The target is a DUF3168 domain-containing protein from Amycolatopsis.

Target sequence: MELLGPFPDAEDFALALLESAGPTALATPEVIAPPLVVIRRTGGSDDAITDIPRIQVDCYGATRRQAADLAEQCRQLVIASPATGFDHVSIDQSWTESAPVFVPYGDPASQRVTATYRLALRRAR

Starting nanobody, numbered sequentially along the chain: QVQLVESGGGSAQPGGSLRLSCAVSGSTSNLLSMGWFRQAPGKQRELVARIASRIDFANYADSVKGRFTISRDNGWNTVYLQSNSLKPEDSAVYYCNVSIWRRGRPAPDKYWGQGTQVTVSS

In silico complex, binder last:
């Protein structure tokens, strides 16, 4: 059995997928300037051929409406992602694991909406 | 290196139209999106419209929805903003923007044009 190389970086792919909705980052900055989408992998599974990361998406807005709209745009991008690819990575499937929900953030000047998605990612030629 | 050159700005009457163009040159092999931002005197730069390169998706500011349309040519060498039903509050410097993916960076690289003035008088 030949050894397969590492799976593609799921956070990089999610960043590329979601940046069209708004400013994106892989780390929460010290000062959050809404709108902002923060992406991180929080787990997942694989079967050696397909990586199925769990991707947490935190959407920050100056108002509840801005945060909610940003989160919905991210959700629409995830829904539209199957059968697309980037940088030798393809998405076979996607689904919402936890739907967008407001989660209190310590700064009253910002509203946060959090969602969790699963992406089935494969190495593409 | 990516270079952006905006054109098509100018003066318009309320209710008029302008078509902005942005010519994109240089290395765009990892293009994520193209867009238009604007900045009026004394205000922060704001998104006007953005179009994704890999998914059929466009994002518009609420203030321009239904009036402005972002589009691009098939080769992603030019991005356009069709600005209809112009209002005095649309007066601003309009900037073209592209986002380029770079492996290992915490955020995509952003490139900006020099801007083109749009003035809507009453």
């Amino acid at each position: 059995m030949e050894l397969l190389g590492p799976f593609p970086d799921a956070e990089d792919f999610a960043l590329a997928l979601l940046e069209s909705a708004g400013p994106t980052a892989l780390a929460t900055p010290e000062v959050i300037a809404p709108p902002l989408v923060v992406i991180r992998r929080t787990g997942g599974s694989d079967d050696a051929i397909t990586d199925i990361p769990r991707i947490q998406v935190d959407c920050y807005g100056a108002t509840r409406r801005q945060a909610a709209d940003l989160a919905e745009q991210c959700r629409q991008l995830v829904i539209a992602s199957p059968a697309t690819g980037f940088d030798h990575v393809s998405i076979d499937q996607s689904w919402t694991e936890s739907a967008p929900v407001f989660v209190p953030y310590g700064d009253p000047a910002s509203q946060r909406v959090t969602a969790t998605y699963r992406l089935a990612l494969r190495r593409a030629r | 290196q990516v270079q952006l050159v905006e054109s098509g700005g100018g003066s318009a009457q309320p209710g008029g139209s302008l078509r902005l163009s942005c010519a994109v040159s240089g290395s765009t092999s990892n293009l994520l999106s193209m867009g238009w931002f604007r900045q009026a005197p004394g205000k922060q730069r704001e998104l006007v419209a953005r179009i994704a390169s890999r998914i059929d998706f466009a994002n518009y500011a609420d203030s321009v929805k239904g009036r402005f349309t972002i589009s691009r040519d098939n080769g992603w060498n030019t991005v356009y903003l069709q600005s209809n039903s112009l209002k005095p509050e649309d007066s601003a410097v309009y900037y073209c923007n592209v986002s380029i993916w770079r492996r290992g960076r915490p955020a995509p690289d952003k490139y900006w044009g020099q801007g083109t003035q749009v003035t809507v008088s009453s």

Every structure and binding effect described here is computed, not measured.

The first candidate substitutes L to V at position 32 of the binder, and is classed as affinity-neutral in the prediction. In CDR1, L32 rests against target A16, E19 and F86. The shorter valine loses F86, while binder R50 gains a salt bridge to E19 and G104 a backbone hydrogen bond to D12, which may compensate. The starting design remains the incumbent.

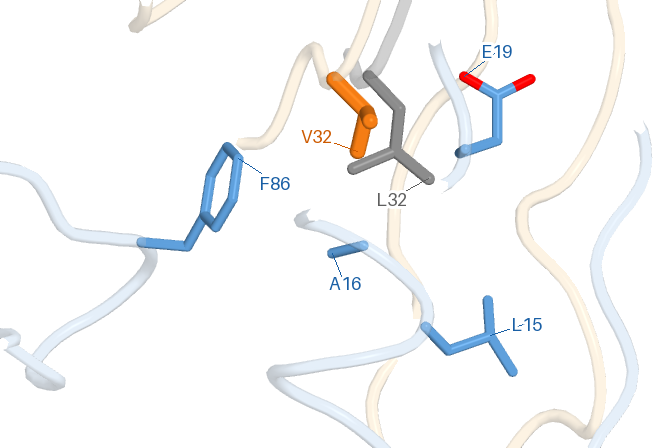
L to V at position 32 near target A16, E19 and F86, with the old side chain gray, the new one orange and target residues blue. In every panel, a dashed line is a polar contact in that particular model; the discussion ignores those that don't recur across predictions.

Next come L to M at position 32, F to K at 57, A to S at 107 and P to G at 108. Next to the incumbent, this variant is predicted to bind far worse, with no reliable placement on the target. Binder F57 had covered target S20, Q73 and L77, and P108 had touched L15. Losing either ring could hurt, but the effects cannot be separated.

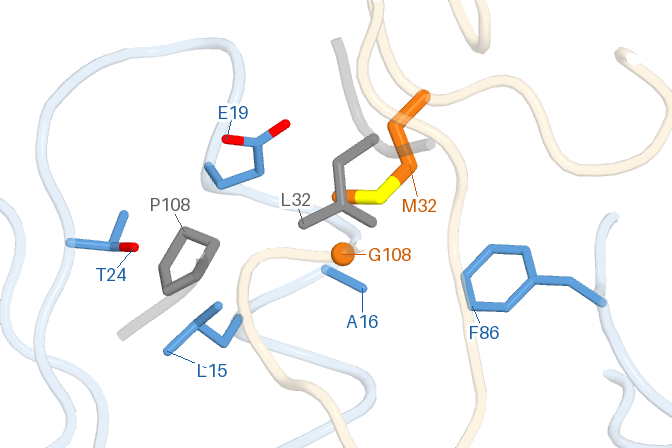
L to M at position 32 and P to G at 108, near target L15, A16, E19 and F86.

With L to P at position 32, S to D at 33, R to G at 54 and F to G at 57, predicted binding strength seems far lower than the incumbent's. No convincing complex forms. Aspartate puts a negative charge where binder S33 hydrogen-bonded to target E19, and the glycines remove CDR2 side chains that lay against F86 and L77. Any of these could contribute.

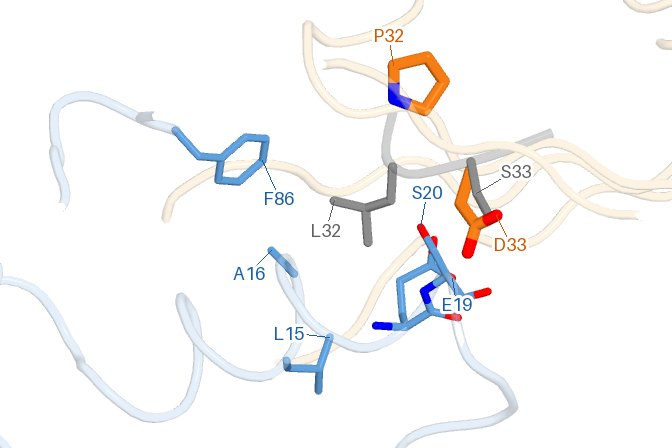
L to P at position 32 and S to D at 33, overlaid on the earlier pose near target A16, E19 and F86.

From what the model says, combining R to W at position 54, S to A at 99, R to V at 103 and A to F at 107 likely diminishes binding greatly. The pose becomes uncertain. Binder R54 had hydrogen-bonded to the target's G85 backbone, S99 to E19, and R103 had paired with D87, so several polar links are at risk together.

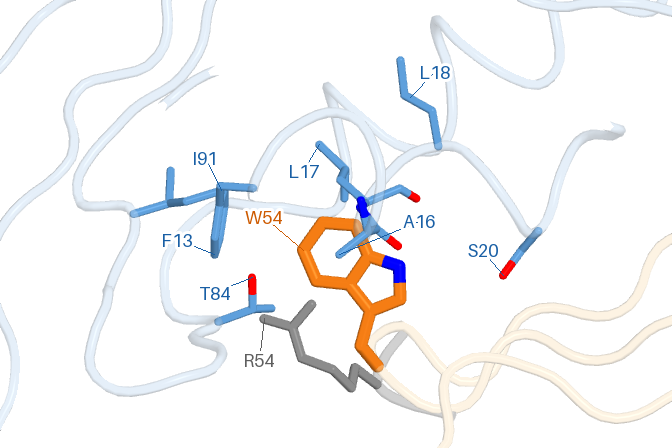
R to W at position 54, overlaid on the earlier pose near target F13, A16, L17 and T84.

Introduce F to A at position 57 alone and you get a steep decline in predicted binding. The model can no longer settle on a pose. Alanine's methyl group cannot replace a ring spread over target S20, Q73 and L77, so this helical patch appears to need a large nonpolar partner.

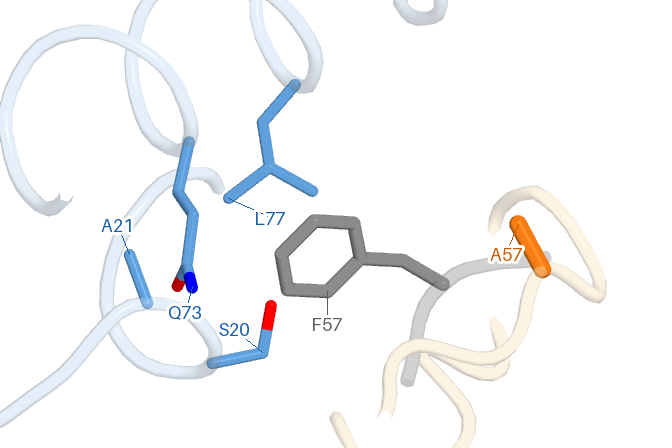
F to A at position 57, beside target S20, A21, Q73 and L77.

The candidate with R to N at position 54, F to S at 57, S to T at 99 and K to Q at 110 is classed as strongly affinity-reducing in the prediction. It has no dependable pose. Glutamine cannot keep binder K110's salt bridge to target E19, though losing the F57 ring might be enough by itself.

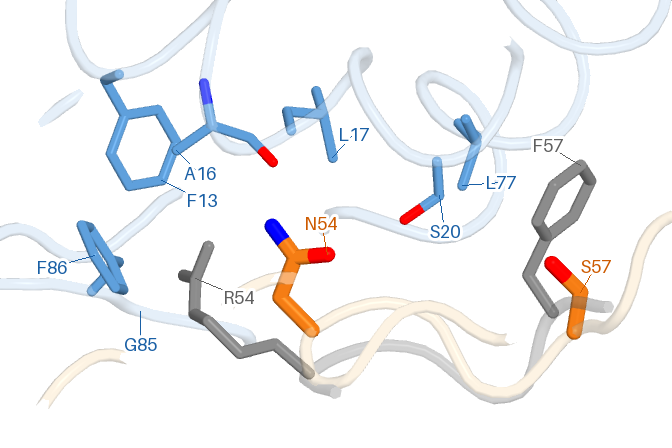
R to N at position 54 and F to S at 57, overlaid on the earlier pose near target S20, L77, G85 and F86.

Next to the incumbent, the variant with N to D at position 59 is expected to bind far worse. Its placement is unresolved. In CDR2, N59 had hydrogen-bonded to target Q73 and the A21 backbone. Aspartate is almost the same shape, so the likely problem is a negative charge held against the target's backbone oxygens.

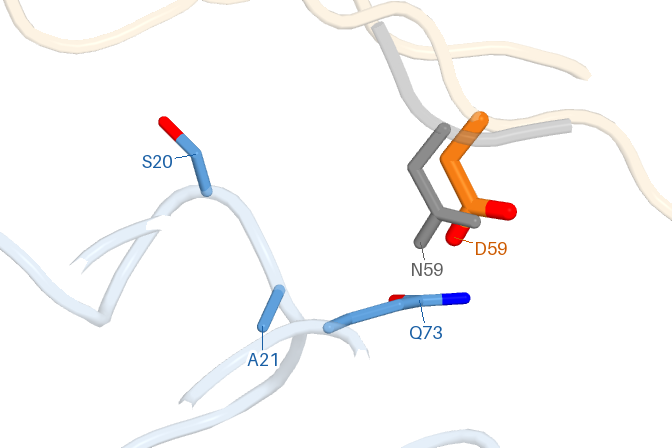
N to D at position 59, beside target S20, A21 and Q73.

For R to K at position 50, F to A at 57 and G to K at 104, modelled binding strength seems far below the incumbent's. Again no clear pose emerges. Binder R50 had leaned on target S20 and G104 had grazed D12, but alanine at 57 already has this effect alone, so we learn little about the lysines.

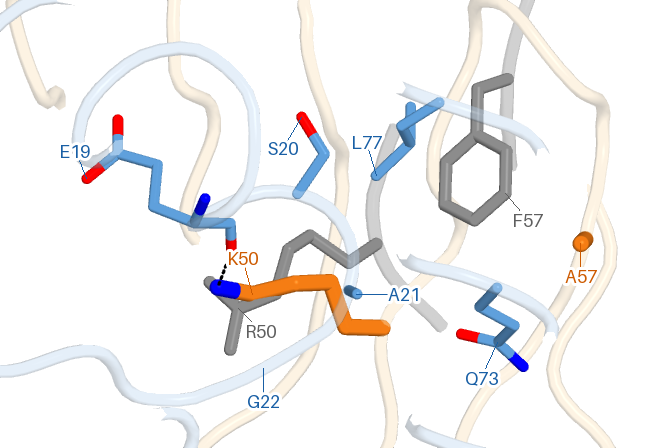
R to K at position 50 and F to A at 57, near target E19, S20, Q73 and L77.

From what the model says, R to L at position 105 likely has no real effect on binding. This CDR3 arginine has no consistent partner in the incumbent, and leucine only brushes target D12. Binder P108 picks up contact with E19, but the substitution is not kept.

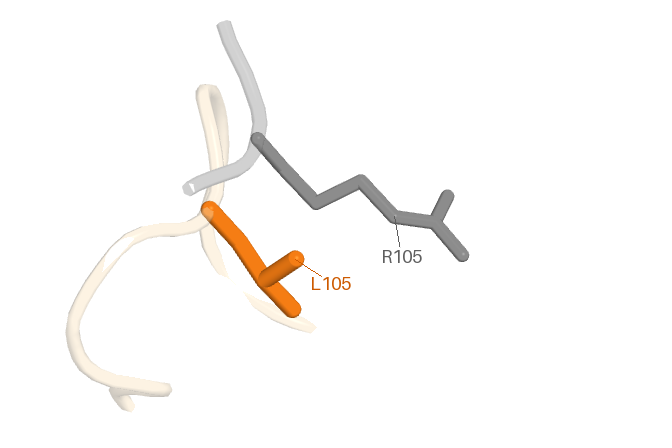
R to L at position 105, with no target residue close enough to be drawn.

Introduce N to L at position 59 and the prediction is an improvement in binding. Leucine trades the hydrogen bonds to target A21 and Q73 for packing against the same residues, and binder S99 and P108 now press against E19. The site seems to accept an uncharged side chain, polar or not. This becomes the incumbent.

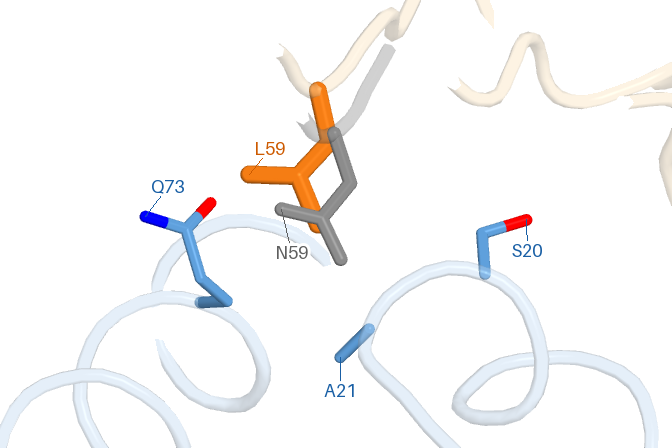
N to L at position 59, beside target S20, A21 and Q73.

The combination of F to L at position 57, A to S at 107 and P to K at 108 is computed to be strongly affinity-reducing. No pose is trustworthy. Leucine is nonpolar but lacks phenylalanine's broad face for target L77. The CDR3 substitutions also disturb residues that had rested on target A25, L15 and E19, so the cause stays open.

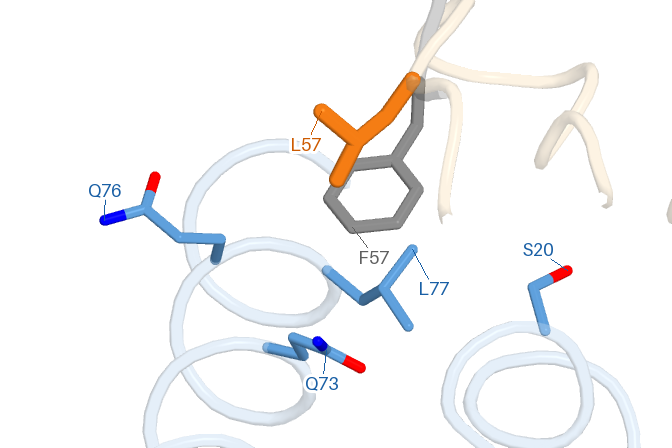
F to L at position 57, near target S20, Q73, Q76 and L77.

Next to the incumbent, a candidate with L to K at position 32, S to N at 33, W to R at 101 and P to R at 108 is predicted to bind far worse. It finds no definite position. Binder W101 had lain across target D12, F86 and D87. Charged side chains replace it and the nonpolar residues facing A16 and L15, plausibly a poor trade even near acidic groups.

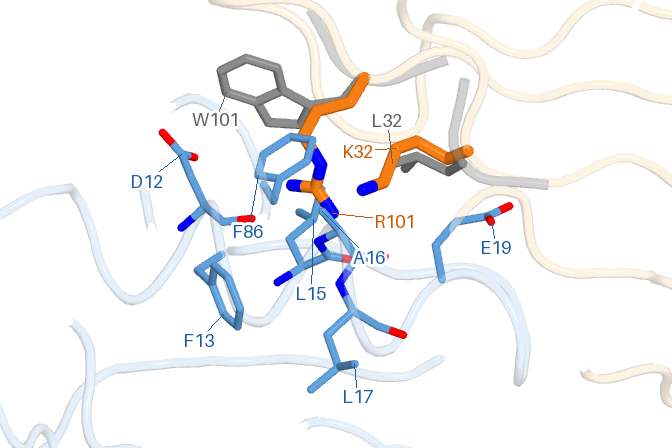
W to R at position 101 and L to K at 32, overlaid on the earlier pose near target D12, A16, E19 and F86.

With L to N at position 59, P to I at 106, A to Y at 107 and K to R at 110, predicted binding strength seems far lower than the incumbent's. Binder N59 only skims target S20, A21 and Q73, and S99 loses its packing against E19. Yet I106 keeps a backbone hydrogen bond to target L26 and adds contact with A27, Y107 still meets A25, and R110 still pairs with E19. The contacts do not explain so large a drop.

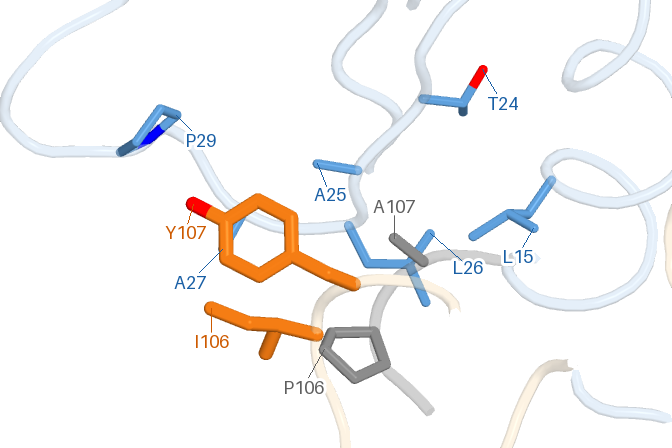
P to I at position 106 and A to Y at 107, near target A25, L26 and A27.

From what the model says, L to I at position 32, L to N at 59 and R to E at 102 together likely enhance binding. Binder I32 reaches target F86 as well as A16 and E19, N59 hydrogen-bonds to the S20 and A21 backbone, and E102 has no regular partner. Elsewhere, binder N30 and R50 gain hydrogen bonds to the backbone of D87 and E19, while R103 loses its salt bridge and P106 its bond to target L26. No single substitution can take the credit, and all three pass into the new incumbent.

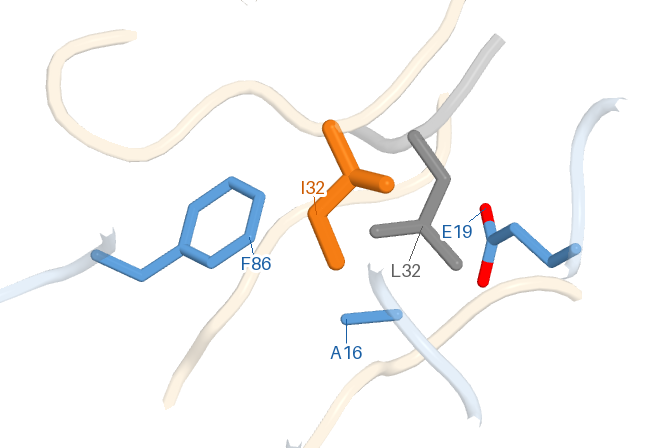
L to I at position 32, beside target A16, E19 and F86.

Introduce I to V at position 32, S to N at 33 and P to Y at 106, and you get a sharp decline in expected binding. Binder Y106 adds a hydrogen bond to target E19, but V32 loses touch with that glutamate, N33 bonds to S20 instead, and S99 loses its bond to E19 too. Breaking up the serine pair around E19 is a plausible cost.

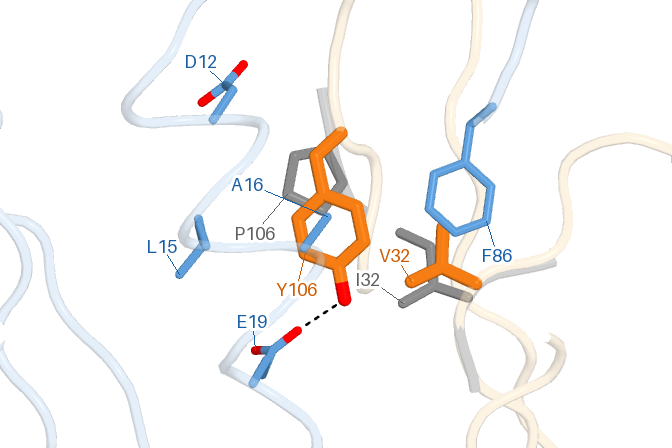
P to Y at position 106 and I to V at 32, near target D12, L15, A16, E19 and F86.

The candidate with N to E at position 30, L to I at 31, I to V at 32 and K to R at 110 is classed as affinity-enhancing in the prediction. Binder E30 keeps the hydrogen bond to the target's D87 backbone and adds packing on F86, while V32 retains A16, E19 and F86. Position 31 still just grazes F86, and 110 has no lasting contact before or after. W101 gains contact with D87, though R50 loses its bond to E19. Fuller coverage around F86 may explain the gain, and this becomes the incumbent.

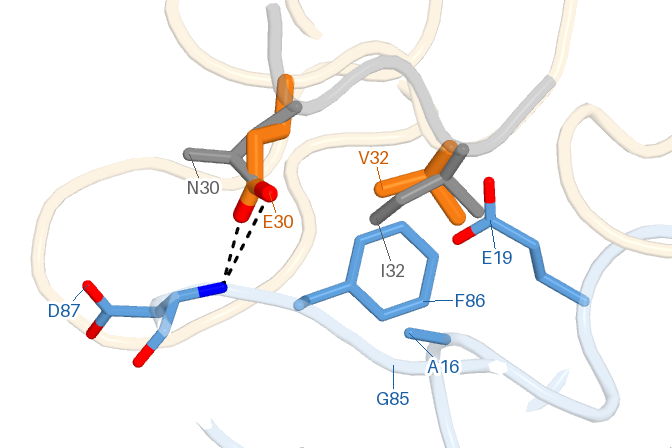
I to V at position 32 and N to E at 30, near target A16, E19, F86 and D87.

Next to the incumbent, the variant with R to G at position 50, S to E at 53, R to K at 54 and R to I at 105 is predicted to bind far worse. Its pose is undetermined. The three binder arginines had engaged target S20, the T84 to F86 strand and, through a salt bridge, D12. Their loss may matter more than the change at S53, which had little contact with F86.

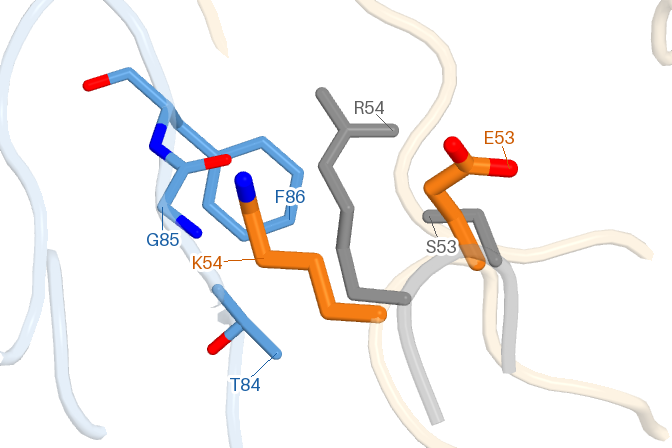
R to K at position 54 and S to E at 53, overlaid on the earlier pose near target T84, G85 and F86.

The best design is therefore the one that introduced E30, with a confidently modelled interface and far better predicted binding than the start. It differs from the start at E30, I31, V32, E102 and R110.

Final sequence: QVQLVESGGGSAQPGGSLRLSCAVSGSTSEIVSMGWFRQAPGKQRELVARIASRIDFANYADSVKGRFTISRDNGWNTVYLQSNSLKPEDSAVYYCNVSIWERGRPAPDRYWGQGTQVTVSS

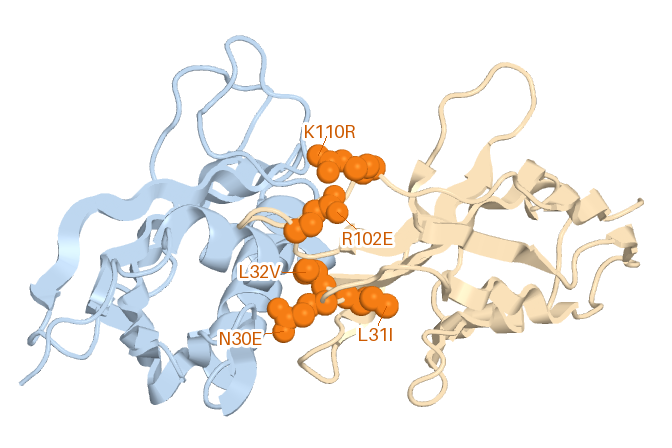
The final complex, with the target pale blue, the binder pale orange and side chains that differ from the start as orange spheres.

The predictions favor a binder with two aromatic anchors: F57 over target S20, A21, Q73 and L77, and W101 over D12, F13, A16, F86 and D87. The evidence is firmest for F57, since W101 was never changed alone. Nonpolar support comes from a branched residue at binder position 32 facing A16 and F86, from I55 against L77, A80 and S81, and from P106 against L15 and A16.

Around that core, the favored design offers small hydroxyl groups, S33 and S99, to target E19. Binder E30 and R54 combine packing on F86 with hydrogen bonds to the nearby backbone, R50 rests on S20, and R105 pairs with D12. Position 59 suits an uncharged asparagine or leucine, depending on its surroundings. The clearest things to avoid are shrinking F57 and placing a negative charge at 59. Grouped substitutions also argue, less directly, against disturbing the two serines or R54, or putting charges in place of the nonpolar contacts.